# An antibody Fv against a Streptomyces antibiotic biosynthesis monooxygenase

Target sequence: MTGDHRVLTLMWEARAPEGRGPDLLEWTRTRATELPDGPSAPLRTELFQAPQDRVLCLTWWRPEDGPDLPELPEPPPELITRAVHRWRFESVEVLAGT

Starting Fv, numbered sequentially along each chain: VH: EVQLVESGGGLVQPGGSLRLSCAASEFTISKSYVSWVRQAPGKGLEWVSVIARKDFTLYADSVKGRFTISRDNSKNTLYLQMNSLRAEDTGVYYCARWQFRGLRYWGQGTLVTVSS VL: DIQMTQSPSSLSASVGDRVTITCQASQDIETYLNWYQQKPGKAPKLLIFDASSLETGVPSRFSASGSGTDFTFTISSLQPEDIATYYCHQYNEWPWTFGQGTRLEIK

Co-folded model of the target and the binder:
Amino acid sequence: MTGDHRVLTLMWEARAPEGRGPDLLEWTRTRATELPDGPSAPLRTELFQAPQDRVLCLTWWRPEDGPDLPELPEPPPELITRAVHRWRFESVEVLAGT
Amino acid sequence: EVQLVESGGGLVQPGGSLRLSCAASEFTISKSYVSWVRQAPGKGLEWVSVIARKDFTLYADSVKGRFTISRDNSKNTLYLQMNSLRAEDTGVYYCARWQFRGLRYWGQGTLVTVSS
Amino acid sequence: DIQMTQSPSSLSASVGDRVTITCQASQDIETYLNWYQQKPGKAPKLLIFDASSLETGVPSRFSASGSGTDFTFTISSLQPEDIATYYCHQYNEWPWTFGQGTRLEIK
């Protein structure tokens, strides 16, 4: 009998000043390494970059890890042009690639 | 429901100081972007300052060096220390919480009058 | 800093009229623009976020569109309770800036 399984995904997206995207990415990478290790580690952490100096970090968590999940902090003010966009998602389905 | 209550406004002479407070309920100030926005009599809205997680603070150029935004997490209260006040600082000061791409929660404002 | 310019500065219209307010940014802000309503003596209230998304509980007669530098806010059929000053607000980059406001009155 399978119980409910709801992986949680935290979204963290920020935009750096023109030309500072690489600095923001490196800052974000460093903060991601400070997330919990071992049994408390996220299931997955993935970093993304995009045009216009944007960085996205997604972390996936077990249902039992919440509700107070570890979050990345705000970057230094000089590394972002606007408020960090944060959102929480519940995984409803994984569609396998074939 | 989220509430924000400003206090500490009043009449002050140019060059004087005031400290505004904003008591928050139903959300944690230390985990949020919370801003001061002011409005001179009969004029438009002007962003003043914002505080967020940890040491994140920013100021409008018009107040930089004179105003300090801070918080007391144990009281869930935001502050604005205003020094070297000028006549152009006169206005209603709102405390507002940023949530999901907008300033969704506002206090009712506190009036600051800088006048001889 | 990004300057936001609203037009018109004030506007008088009759109940039932279609009202249009525009906002122009001094540089490309994509869709990172909000519209606020402020009634006399009250705090501002968010009506529209991300250029076109209607905030929960806001009547459907309010709408908005635009991207880049040119944005439009519309009241399809003006009601007496819509008397207010309307502000656009960009959050694409610091510092946050508002338009100067558009005062809307009933004729």
């Amino acid at each position: 009998m399978t119980g409910d399984h709801r992986v949680l995904t935290l979204m963290w997206e920020a935009r750096a000043p023109e030309g500072r995207g690489p600095d923001l990415l490196e800052w974000t990478r460093t903060r991601a390494t400070e997330l919990p290790d071992g049994p408390s580690a996220p299931l997955r952490t993935e970093l993304f970059q995009a045009p216009q100096d944007r960085v996205l970090c997604l972390t996936w968590w077990r249902p039992e890890d919440g509700p107070d999940l570890p979050e990345l902090p705000e970057p230094p003010p000089e590394l972002i042009t606007r408020a960090v966009h944060r959102w929480r998602f519940e995984s409803v389905e994984v569609l396998a690639g074939t | 429901e989220v509430q924000l209550v400003e206090s500490g406004g009043g009449l002050v002479q140019p060059g004087g100081s005031l400290r505004l407070s904003c008591a928050a309920s139903e959300f944690t100030i230390s985990k949020s972007y919370v801003s001061w926005v002011r409005q001179a009599p009969g004029k438009g809205l002007e962003w003043v300052s914002v505080i967020a997680r940890k040491d994140f603070t920013l100021y409008a150029d018009s107040v930089k060096g004179r105003f300090t935004i801070s918080r007391d997490n144990s009281k869930n209260t935001l502050y604005l220390q205003m020094n070297s006040l000028r006549a152009e600082d006169t206005g209603v000061y709102y405390c507002a919480r940023w949530q999901f791409r907008g300033l969704r929660y506002w206090g009712q404002g506190t009036l600051v009058t800088v006048s001889s | 800093d990004i300057q936001m310019t609203q037009s018109p500065s004030s506007l008088s219209a009759s109940v039932g009229d279609r009202v249009t307010i525009t906002c122009q940014a001094s540089q490309d802000i994509e869709t990172y623009l909000n519209w606020y309503q402020q009634k006399p003596g009250k705090a501002p209230k968010l009506l529209i976020f991300d250029a076109s998304s209607l905030e929960t509980g806001v009547p459907s007669r309010f709408s908005a569109s635009g991207s880049g530098t040119d944005f439009t806010f519309t009241i399809s059929s003006l009601q007496p309770e819509d008397i207010a000053t309307y502000y656009c607000h960009q959050y694409n980059e610091w510092p946050w800036t508002f338009g100067q406001g558009t005062r809307l009155e009933i004729k």

Every structure here is modelled, and every effect on binding is a computed judgement of the interface rather than a measurement.

## The heavy-chain loops

With VH Y33F and VH R101F, predicted affinity falls below that of the starting design, the first incumbent. VH Y33 packs against the target's E74 and A83 and hydrogen-bonds to E74 and the V84 backbone, while VH R101 rests on target H85. The candidate has no reliable pose. Phenylalanine lacks the bonding hydroxyl, but either swap could be responsible.

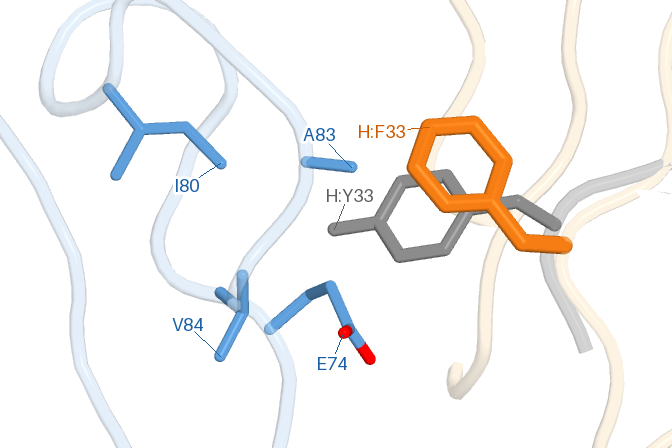
VH Y33F overlaid on the incumbent's pose, with the old side chain gray, the new one orange, and target E74, I80, A83 and V84 blue. These views use one predicted model apiece and draw its polar contacts as dashes; some don't hold up in repeat predictions, and the text doesn't count them.

According to the prediction, the VH Y33E, T57F and L58V candidate binds worse than the incumbent, and its placement is uncertain. Glutamate would bring a negative charge near target E74. Valine shortens VH L58, which packs on target P77, and phenylalanine enlarges VH T57, which only grazes that proline. Their effects cannot be separated.

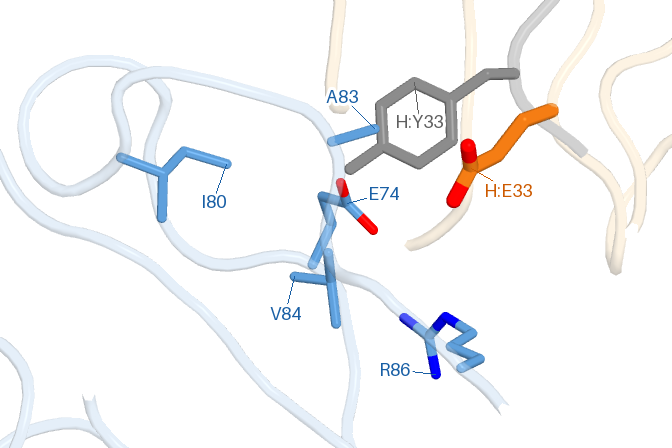
VH Y33E with target E74, I80, A83, V84 and R86.

Computed binding strength for VH D55R with VH F100N seems higher than the incumbent's, and both swaps carry forward. VH position 55 has no lasting target contact before or after. VH N100 packs on target W87 as the phenylalanine did, so an aromatic ring appears unnecessary there. The contacts do not explain the gain.

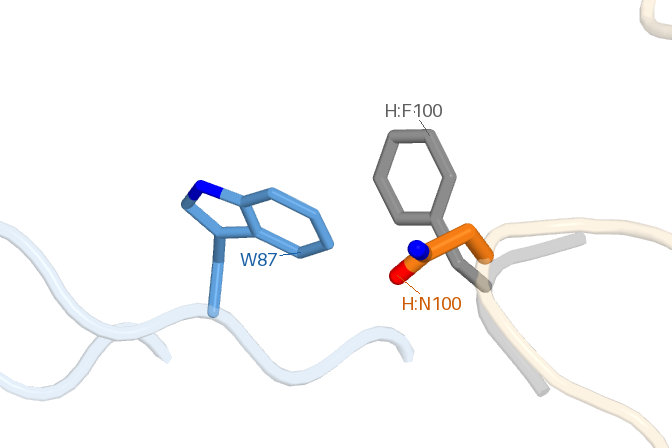
VH F100N beside target W87.

## The light-chain loops and their heavy-chain neighbours

With VL W94T, predicted affinity falls sharply. The tryptophan lies across the target's T81, R82 and A83, and its backbone hydrogen-bonds to that of T81. The threonine candidate finds no dependable pose, suggesting that the broad ring holds this stretch in register.

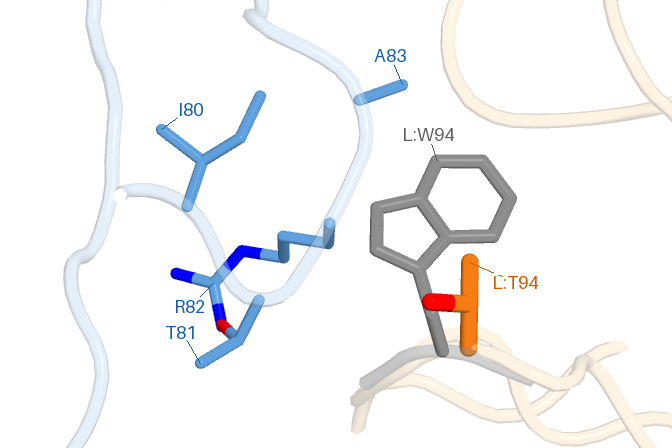
VL W94T overlaid on the incumbent's pose, with target I80, T81, R82 and A83.

The model has the VL E30Y candidate binding far worse than the incumbent. The glutamate forms a salt bridge with target R54, which neutral tyrosine cannot replace, and the pose becomes uncertain. Negative charge probably matters beside this arginine-rich patch.

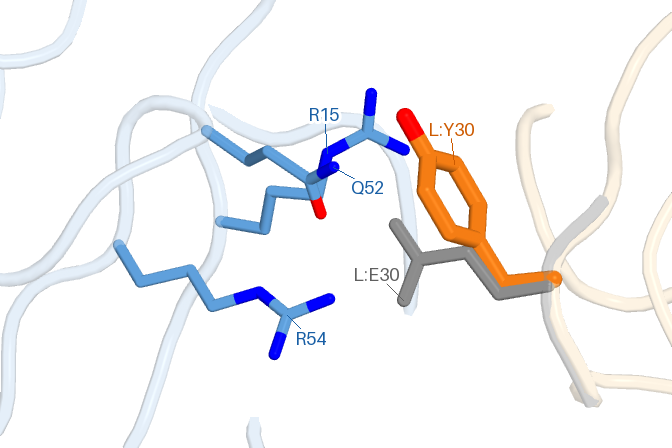
VL E30Y overlaid on the incumbent's pose, with target R15, Q52 and R54.

For VH Y33P with VL Y32V and VL E93Y, predicted binding strength is far lower. Proline removes the ring and hydroxyl facing target E74. Valine removes a tyrosine that packs against and hydrogen-bonds to target R82, and the third swap replaces a glutamate resting on target T81. No trustworthy pose emerges to apportion the loss.

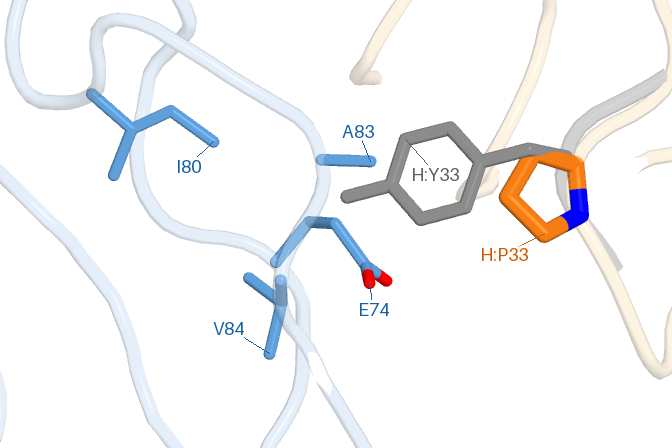
VH Y33P overlaid on the incumbent's pose, with target E74, I80, A83 and V84.

With VH K54V, VL Y32F and VL E93Y, modelled affinity rises, and all three join the incumbent. VH V54 keeps the packing on target P73, a nonpolar surface suited to valine. VL F32 still packs on target R82 but gives up the hydrogen bond, and VL Y93 takes over the contact with target T81. Meanwhile, the VL E30 salt bridge moves from target R54 to R15. No single swap can be credited.

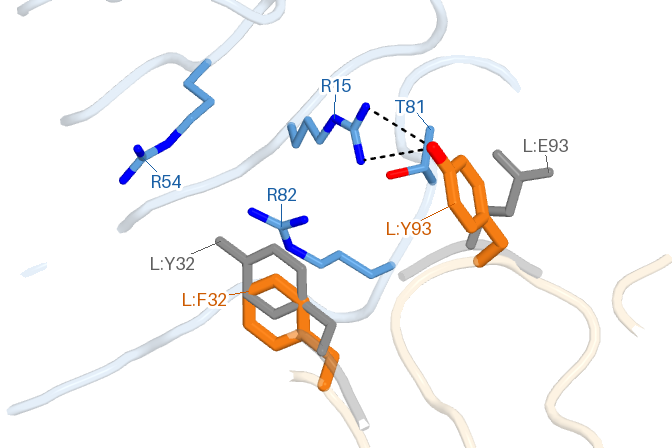
VL Y32F and E93Y with target R15, R54, T81 and R82.

## Around the target's arginines

The VH R53Y candidate is predicted to bind worse than the incumbent. The arginine makes a salt bridge with target E71, though it also sits near the like-charged R86. Tyrosine hydrogen-bonds to R86 and still packs on E74, but loses E71, and VH A52 slips off target E74. The salt bridge appears worth the nearby repulsion.

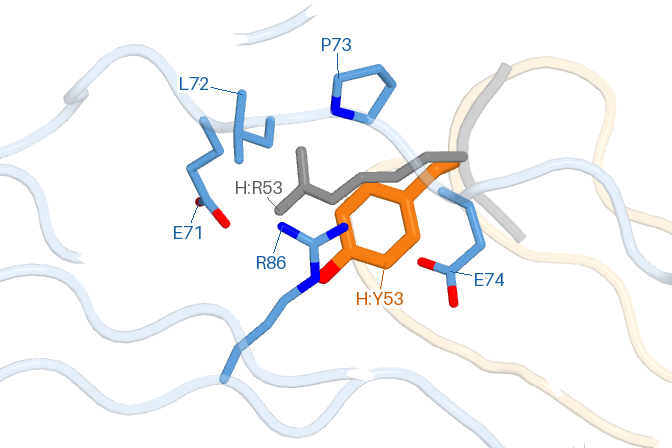
VH R53Y with target E71, L72, P73, E74 and R86.

Binding strength for VL F32D looks far lower in the model. The ring's packing on target R82 disappears, and the short aspartate only brushes target R15. VL N92 loses its hydrogen bond to R82. A new backbone bond from VL N92 to target R15 and a restored bridge from VL E30 to target R54 apparently fail to compensate.

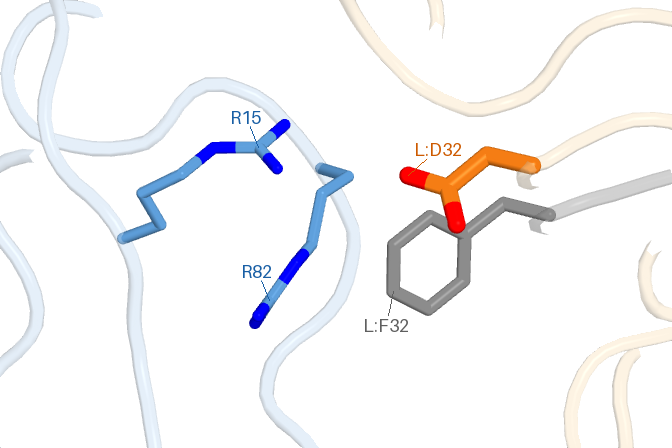
VL F32D with target R15 and R82.

With VL Y91D, predicted affinity rises sharply, and the candidate becomes the incumbent. Old and new side chains alike make only glancing contact with target R82, so the visible changes lie elsewhere. VH W98 and VH N100 gain packing on target H85, VH N100 hydrogen-bonds to the target's R86 backbone, and VL Y93 leaves target T81. The smaller residue may let CDR-H3 settle against the target's strand, and its charge may suit the basic surroundings.

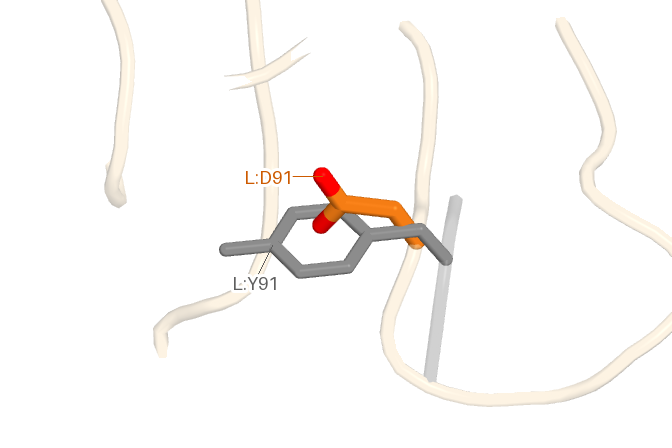
VL Y91D, with no target residue close enough to be drawn.

## Across the target's D68 to W87 stretch

According to the prediction, VH K31T with VH Y33M binds far worse than the incumbent. Threonine cannot make the lysine's salt bridge with target D68, and methionine offers neither ring nor hydroxyl to target E74 and V84. The pose is unreliable, and either loss could contribute.

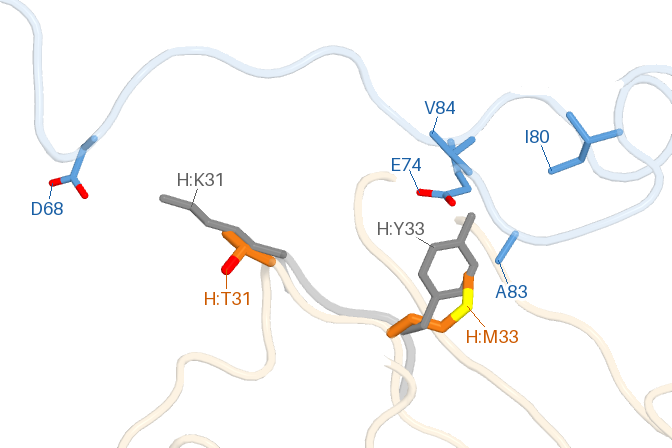
VH K31T and Y33M with target D68, E74, I80, A83 and V84.

Computed binding strength for VL F32E is lower than the incumbent's. The phenylalanine by now packs on target R82 and H85, and glutamate trades this for a salt bridge with R82. VL E30 regains target R54 and VL Y93 regains target T81, but VL N92 loses its bond to R82, as it does with aspartate at VL position 32. A ring seems to serve this arginine better than either acid.

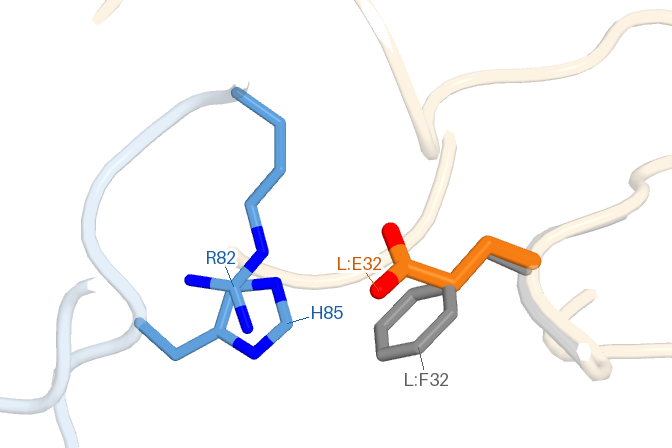
VL F32E with target R82 and H85.

With VH N100L and VL W94E, predicted affinity drops steeply and no convincing pose remains. VH N100 packs on target H85 and W87 and bonds to the R86 backbone, and leucine has no polar side-chain group to offer there. Glutamate removes the ring spanning target T81 to A83. The result fits the threonine candidate at VL position 94, though neither swap is isolated here.

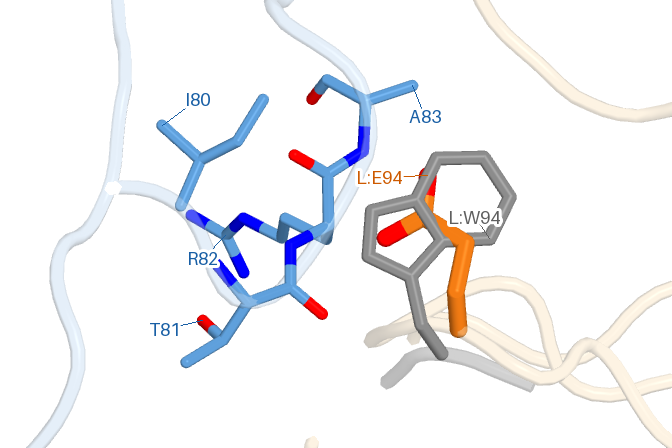
VL W94E overlaid on the incumbent's pose, with target I80, T81, R82 and A83.

The candidate combining VH Y33W, VL N92D and VL Y93Q is predicted to bind far worse. Tryptophan still packs on and hydrogen-bonds to target E74, but loses the bond to the V84 backbone. VL D92 turns hydrogen bonds with target R15 and R82 into salt bridges, while VL Q93 only skims R15, where the tyrosine now packs. The added charge pairs do not rescue this combination, and the cause of the loss is unresolved.

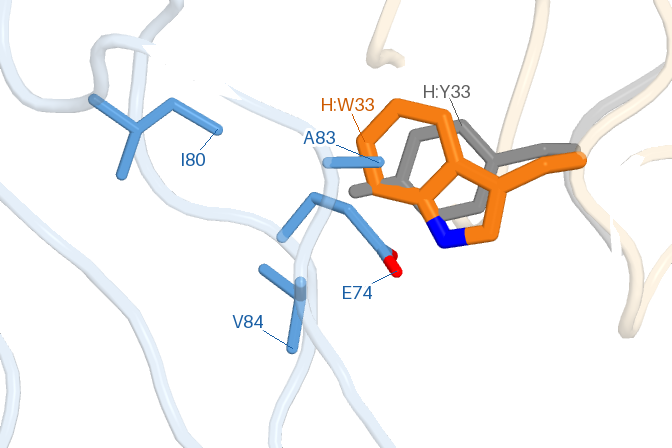
VH Y33W with target E74, I80, A83 and V84.

Binding strength for VH Y33A alone seems far lower in the model, with no settled pose. A methyl group can neither fill the space between target E74 and A83 nor form the tyrosine's hydrogen bonds. This isolates VH Y33 as important, without separating ring from hydroxyl.

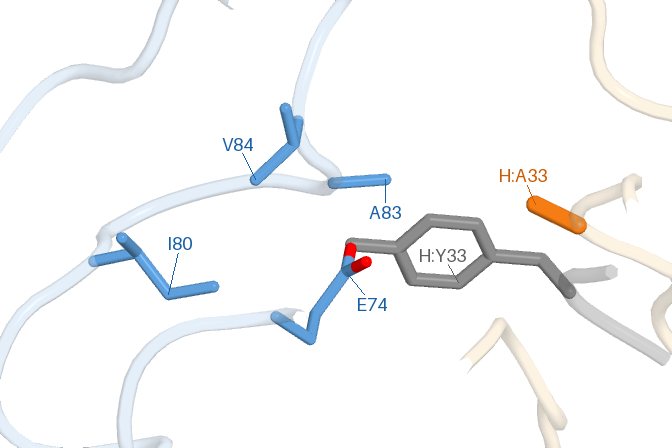
VH Y33A with target E74, I80, A83 and V84.

With VH Y33R and VL Y93T, predicted affinity falls steeply. Arginine could in principle pair with target E74, but it is flexible and shaped unlike tyrosine. Threonine removes the ring resting on target R15. The pose is too uncertain to show which matters.

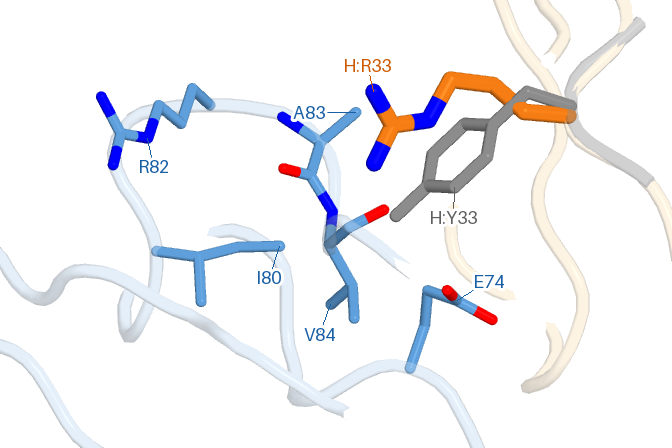
VH Y33R overlaid on the incumbent's pose, with target E74, I80, R82, A83 and V84.

## What this target wants from a binder

The best design carries VH K54V, D55R and F100N with VL Y32F, Y91D and E93Y. It has a confidently modelled interface and is predicted to bind far better than the start.

Final Fv: VH: EVQLVESGGGLVQPGGSLRLSCAASEFTISKSYVSWVRQAPGKGLEWVSVIARVRFTLYADSVKGRFTISRDNSKNTLYLQMNSLRAEDTGVYYCARWQNRGLRYWGQGTLVTVSS VL: DIQMTQSPSSLSASVGDRVTITCQASQDIETFLNWYQQKPGKAPKLLIFDASSLETGVPSRFSASGSGTDFTFTISSLQPEDIATYYCHQDNYWPWTFGQGTRLEIK

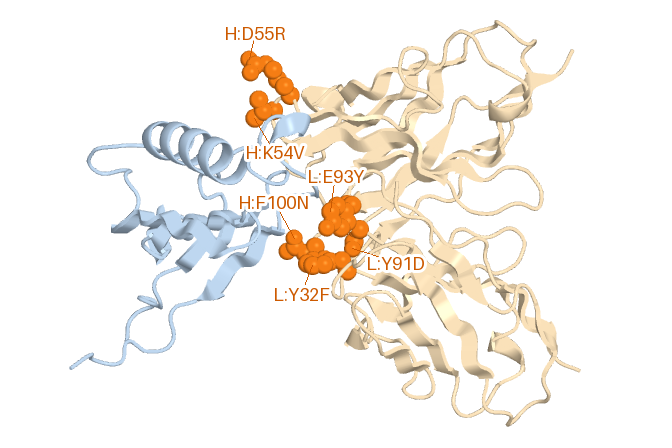
The final complex, with the target pale blue, the binder pale orange and side chains that differ from the start as orange spheres.

The predictions favor aromatic side chains along the target's E74 to H85 stretch. Tyrosine at VH 33 links target E74 to the V84 backbone, and every candidate replacing it fares worse, though only alanine is tested alone. Tryptophan at VL 94 covers target T81 to A83, and phenylalanine at VL 32 lies against target R82 and H85. VH V54, F56 and L58 supply nonpolar packing around target P73 and P77, although their individual contributions are untested.

Around these, the predictions favor an acid at VL 30 for target R15 or R54, and arginine at VH 53 for target E71. VH K31 pairs with target D68, and VL N92 bonds to target R15 and R82, but neither is changed alone. Aspartate at VL 91 is the only swap shown to help by itself, apparently by improving how VH W98 and N100 meet target H85 and R86.

The modelled results argue against shrinking VH Y33 or VL W94, giving up the charges at VL 30 and VH 53, or trading the ring at VL 32 for an acid, even one that forms a salt bridge.